The target is a SusE outer membrane protein domain-containing protein from Flavobacteriia.

Target sequence: MSKYNYTLFLLLFLIISCQEIINEENISNDTIQLLAPTNDAILATKQKISFNWEFLSGATNYQLQIATPNFAAANQIVLDTLIGGNDFAVDSLAAKSYEWRVKGFNSAFETAYTSNAFSVE

Starting nanobody, numbered sequentially along its chain: QVQLQESGGGLVQAGGSLRLSCAASGSLSSIKSMGWYRQAPGKQREFVAISNSIGSGIAGSVKGRFTISRDNAKNTVYLQMNSLEPEDTAVYYCNVYQHFKNYWGQGTQVTVSA

All structures and binding outcomes here are computed predictions, not measurements.

Were the binder to carry S33Y, G55Q and I58N, how would it fare against the starting design, our first reference? Likely far worse. In the reference, binder S33 in CDR1 hydrogen-bonds to target T81, while CDR2 residues G55 and I58 skim the target's F88–D91 stretch and D87, respectively. The variant cannot be placed reliably. Tyrosine may be too large for the serine's spot, though any of the three mutations could be responsible.

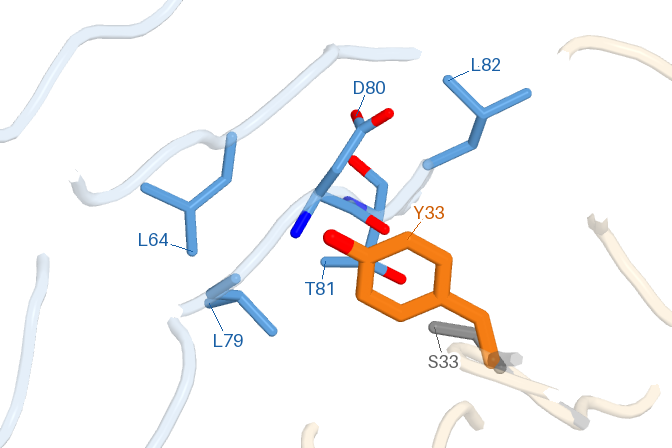
S33Y near target D80, T81 and L82, overlaid on the reference pose, with the old side chain gray, the new one orange and target residues blue. Dashes in these pictures mark polar contacts in a single prediction; the text follows the consensus of the predictions, so the two can differ.

Could I50R and G57P, both in CDR2, give the binder a tighter hold? No, the predicted hold is much looser, with no dependable pose. Binder I50 normally rests against target F88, and G57 grazes target D87 and F88. Arginine brings charge to a hydrophobic contact, and proline restricts a backbone that glycine leaves flexible, so either could be disruptive.

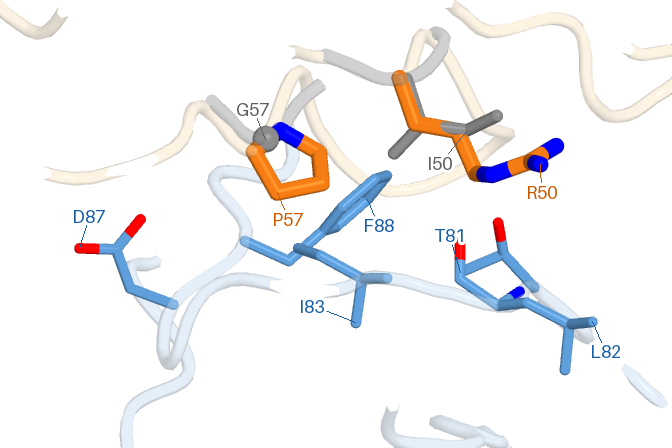
I50R and G57P overlaid on the reference pose, near target I83, D87 and F88.

What is the expected outcome of I31L in CDR1 with F100Y in CDR3? Probably improved binding. Binder I31 has no lasting contact, whereas leucine just reaches target I77. Y100 brushes target Q63, Q65 and D80, as the phenylalanine does. Its hydroxyl may suit those polar neighbors, but such light contacts do not settle which mutation helps. Both are carried into the new reference.

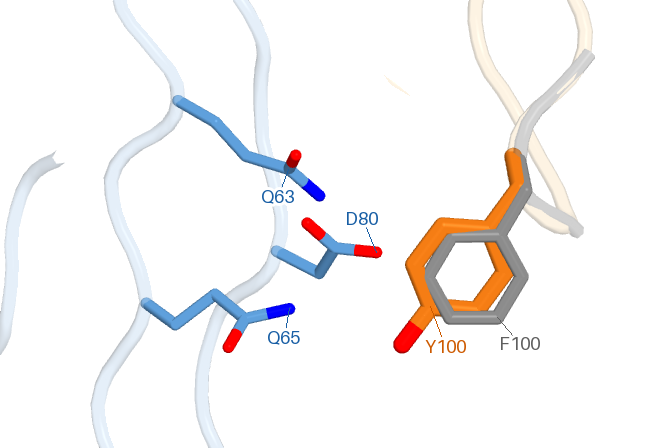
F100Y beside target Q63, Q65 and D80.

Would you expect G55D, S56H and I58V to help the binder engage the target? No, they should hinder it severely. Binder S56 makes a backbone-to-backbone hydrogen bond with target strand residue A89, and G55 lies alongside the same strand. The variant has no convincing pose. Larger side chains at 55 and 56 might disturb this close approach, although the effect of shortening binder I58, near target D87, cannot be separated out.

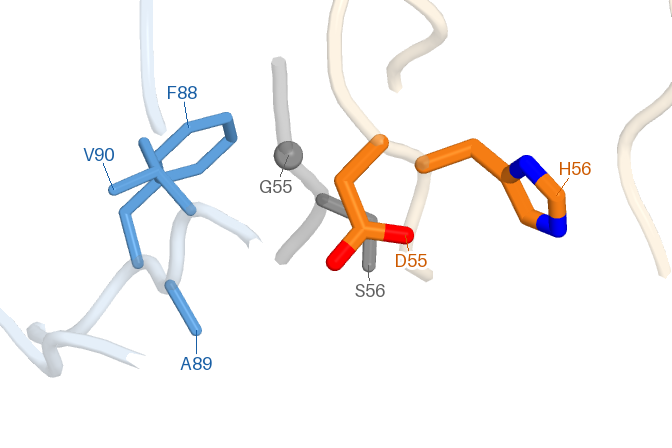
G55D and S56H beside target F88, A89 and V90.

With I54V and S56T in CDR2, would the binder hold on more firmly? No, far less firmly, by prediction. Binder V54 keeps the isoleucine's contacts with target L79 and V90 and its backbone hydrogen bond to target D91. Binder T56 likewise keeps the backbone bond to target A89. Both mutations are conservative, and the contacts leave the large drop unexplained.

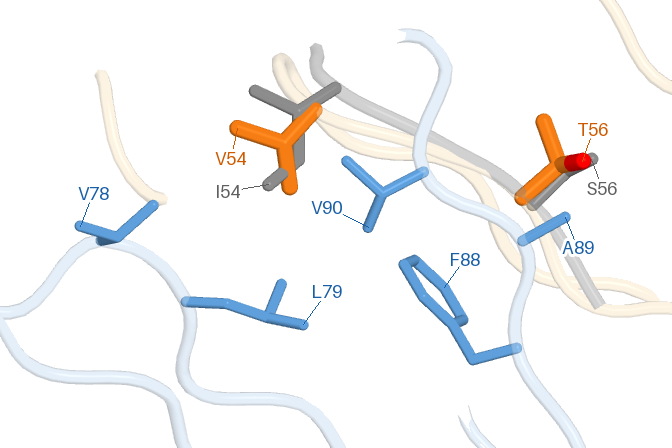
I54V and S56T near target L79, A89 and V90.

How would a binder carrying I50M and S56I compare with the reference? Likely much worse. Methionine replaces the branched side chain lying against target F88, and isoleucine adds bulk where the binder's backbone meets target A89. No trustworthy pose emerges. Since methionine is also hydrophobic, shape may matter at binder position 50, but S56I could equally account for the loss.

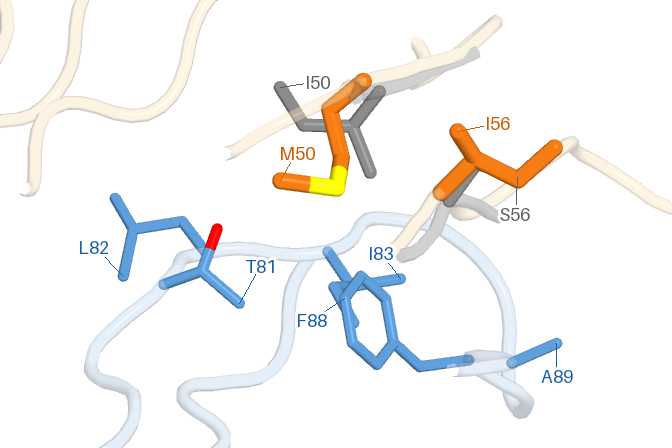
I50M and S56I near target I83, F88 and A89.

Could S53N, added to I54V and S56T, tighten the hold relative to the reference? No, the modelled hold is far looser. Neither serine nor asparagine at binder position 53 makes a sustained contact. The backbone bonds to target A89 and D91 survive, but binder V54 now rests against target L79 without V90. That may cost something, yet the pair also fares badly with the V90 contact intact.

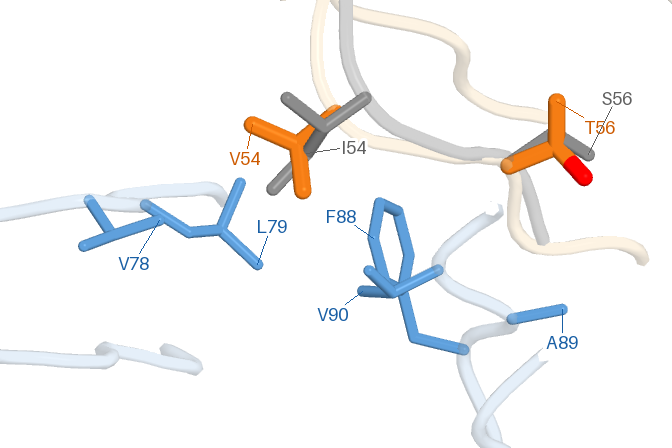
I54V and S56T, in the variant with S53N, near target L79, A89 and V90.

What binding outcome is expected from S56A and Y97T? Probably greatly diminished binding. In the reference, binder Y97 in CDR3 hydrogen-bonds to target Q63 and D80 and lies across target D80, T81 and L82. Threonine retains a hydroxyl but lacks the ring's reach and surface. This plausibly explains the lack of a reliable pose, although S56A, at the backbone link to target A89, may contribute.

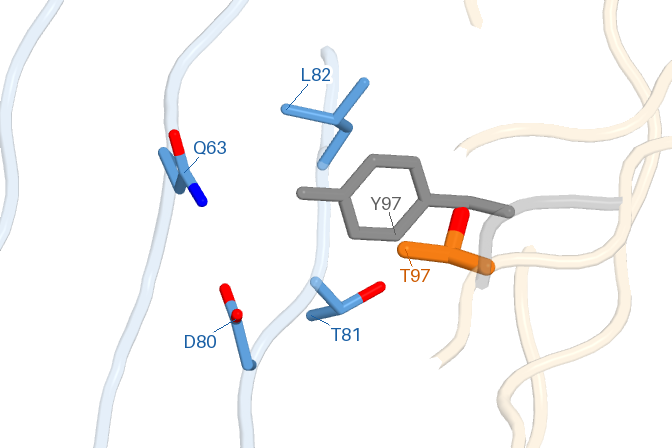
Y97T near target Q63, D80, T81 and L82.

Should N52G and S56T help the binder engage the target? Yes, they are predicted to help. Binder N52 in CDR2 lightly touches target L79, T81 and F88, and glycine stays near only L79 and F88. Binder T56 preserves the backbone bond to target A89. Nearby, binder S53 gains a hydrogen bond to the backbone of target V78, while binder I54 loses its bond to target D91. Glycine may let the loop settle differently, though neither mutation is tested alone. Both enter the reference.

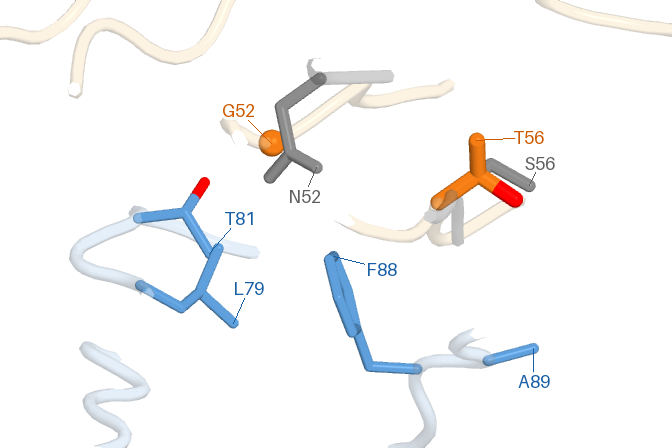
N52G and S56T near target L79, T81, F88 and A89.

Given G52D, G55A and Y97D, would the binder hold the target more firmly? No, much less firmly, and the prediction yields no settled pose. Binder G52 gains a charge beside hydrophobic target L79 and F88, and G55 gains a methyl beside target F88–V90. Aspartate at binder position 97 removes the ring and its bond to target Q63, and could repel target D80. Any of these might be damaging.

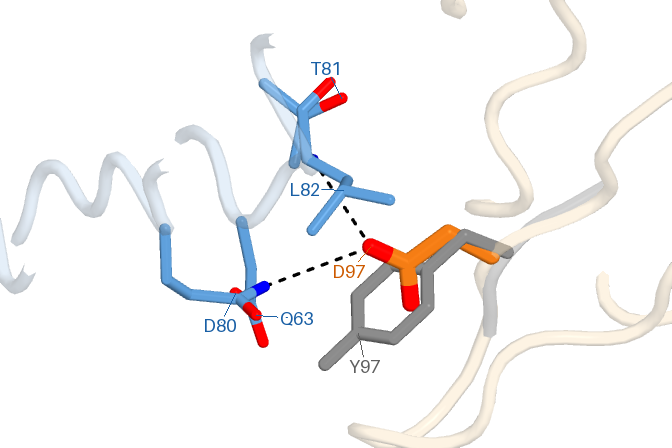
Y97D near target Q63, D80, T81 and L82.

Were the binder to carry S33F and Y97P, how would it fare? Likely far worse than the reference. Both original binder residues lie against target T81, with S33 hydrogen-bonding to it and Y97 to target Q63. Neither replacement has a side chain able to make those bonds, and the complex cannot be modelled with confidence. Crowding at 33 and lost surface at 97 are both reasonable suspects.

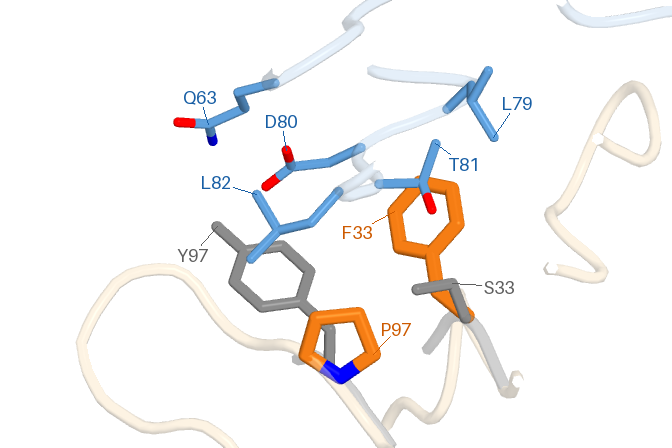
S33F and Y97P overlaid on the reference pose, near target Q63, T81 and L82.

Could G52R and I58W give a tighter hold? No, a far looser one is expected. Binder G52 sits near target L79 and F88, while binder I58 only grazes target D87. Both positions receive much larger side chains, and no credible pose remains. A long, charged arginine seems poorly suited to that hydrophobic patch, but the tryptophan's share is unknown.

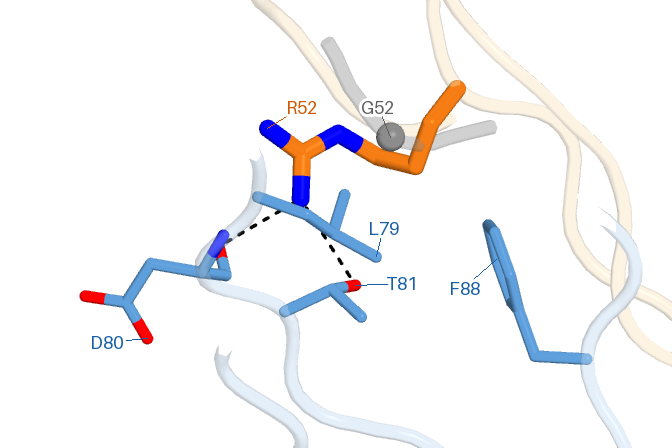
G52R near target L79, T81 and F88.

What is the expected outcome of S53V and T56E? Probably diminished binding. Valine at binder position 53 only brushes target V78 and L79, giving up the serine's hydrogen bond to the V78 backbone. Binder E56 still bonds to target A89, since that link uses main-chain atoms. Losing the serine hydroxyl is a plausible cause, although the added charge may also matter.

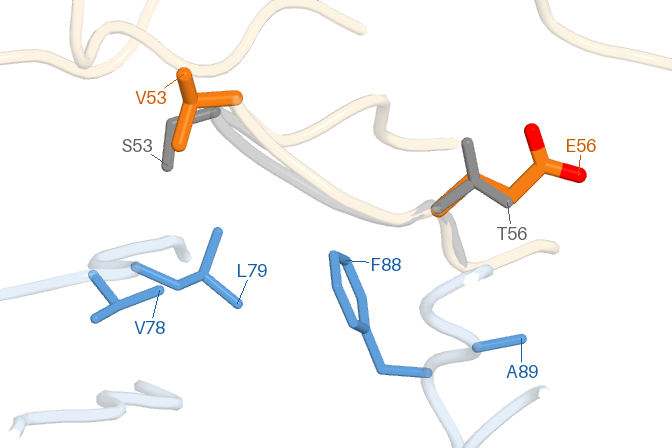
S53V and T56E near target V78, L79 and A89.

Would you expect I50M and G55W to help engagement? No, they should hinder it greatly. In the reference, binder I50 nestles against target I83 and F88, and binder G55 skirts target F88, A89 and V90. The variant finds no dependable placement. Tryptophan may not fit where the chains run so close, but I50M has already appeared in another unfavorable combination, so both remain suspect.

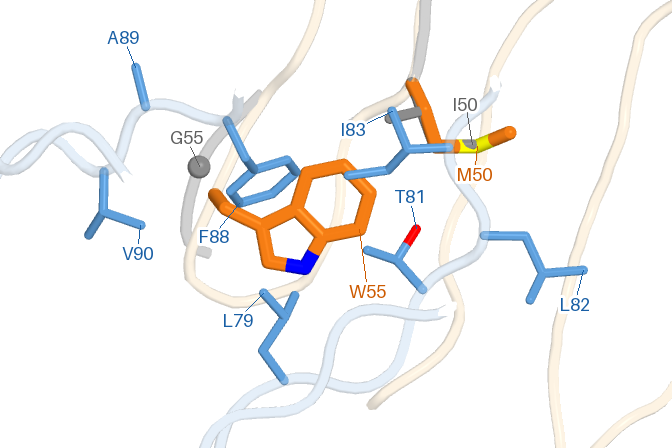
I50M and G55W overlaid on the reference pose, near target I83, F88 and V90.

With I54V, I58Y and N102Q, would the binder hold on more firmly? Yes, more firmly, as modelled. Binder V54 maintains contact with target L79 and V90, and the light touch at binder position 58 moves from target D87 to loop residue G85. In CDR3, Q102 settles against target L82, which the shorter asparagine only skims. That reach may help, but no mutation is isolated. I54V with T56 fares badly earlier, so context appears to matter. All three mutations join the reference.

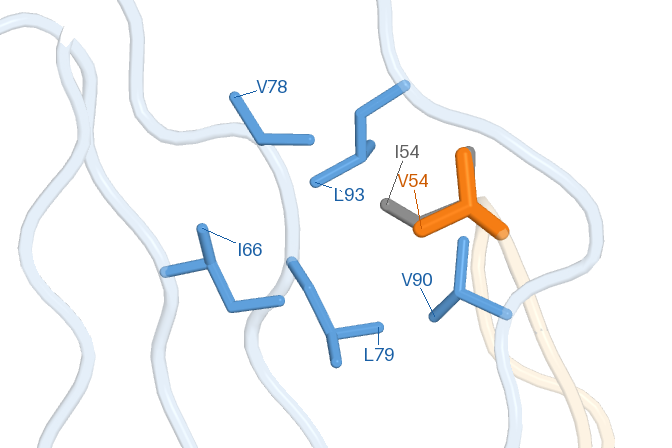
I54V near target V78, L79 and V90.

How would S33G, G52E and Y100I fare against the reference? Likely far worse. Binder G33 loses the serine's contact and hydrogen bond with target T81, and I100 drops away from target Q63, Q65 and D80. Binder E52 lies against target L79, T81 and F88 and bonds to T81, while binder V54 gains a backbone bond to target D91. However, binder L31 loses target I77, and binder S53 loses its bond to target V78. The gains apparently cannot offset these losses, or perhaps the cost of burying a charge.

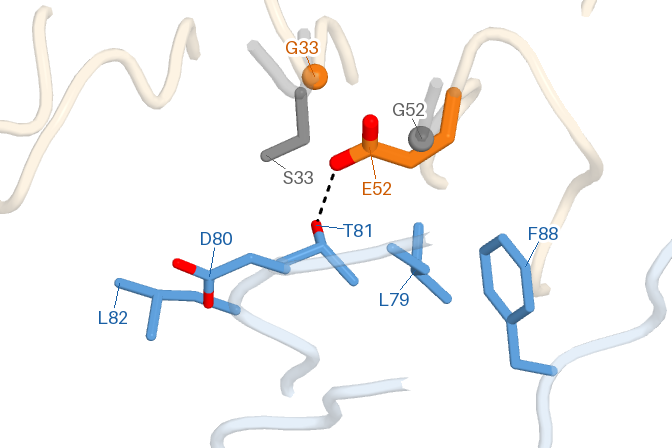
S33G and G52E near target L79, T81 and F88.

Could G57F, Y97F and Q102I tighten the hold? No, it is predicted to loosen greatly, leaving no reliable pose. Binder F97 keeps the ring but lacks the hydroxyl for bonding to target Q63. G57F adds bulk near target I83, D87 and F88, and Q102I puts a branched side chain at the contact with target L82. The result is consistent with a role for the hydroxyl, without isolating it.

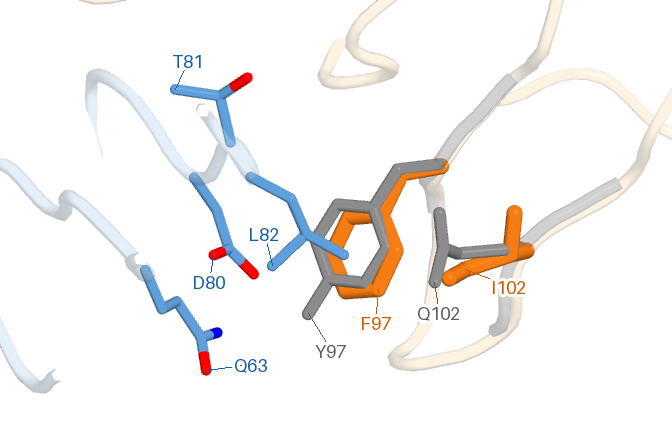
Y97F and Q102I overlaid on the reference pose, near target Q63, D80 and L82.

The best design overall carries I31L, N52G, I54V, S56T, I58Y, F100Y and N102Q. It is predicted to bind far better than the start, with a confidently modelled interface.

Final sequence: QVQLQESGGGLVQAGGSLRLSCAASGSLSSLKSMGWYRQAPGKQREFVAISGSVGTGYAGSVKGRFTISRDNAKNTVYLQMNSLEPEDTAVYYCNVYQHYKQYWGQGTQVTVSA

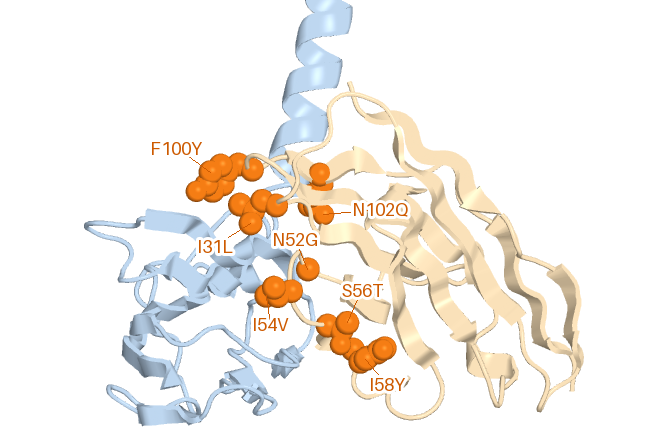
The final complex, with the target pale blue, the binder pale orange and side chains that differ from the start as orange spheres.

The predictions favor a binder that covers the target's I77–I83 and D87–V90 strands with closely fitted hydrophobic side chains. Binder I50 meets target I83 and F88, V54 meets L79 and V90, L31 meets I77 and D80, and framework F47 covers I83–G85. Binder Q102 adds contact with target L82.

Around these, the predictions favor small hydroxyl side chains at binder 33 and 53, bonding to target T81 and the V78 backbone. They also favor tyrosine at binder 97, spanning target D80–L82 and bonding to Q63, and a backbone link from binder T56 to target A89. In the framework, binder Y37 bonds to target N61 and binder K63 forms a salt bridge with target D87, though neither is varied here.

The predictions argue against replacing binder S33, I50 or Y97, putting charge at binder 52, or giving up the glycines at 55 and 57. Because mutations always arrive in groups, these preferences are inferred from combinations.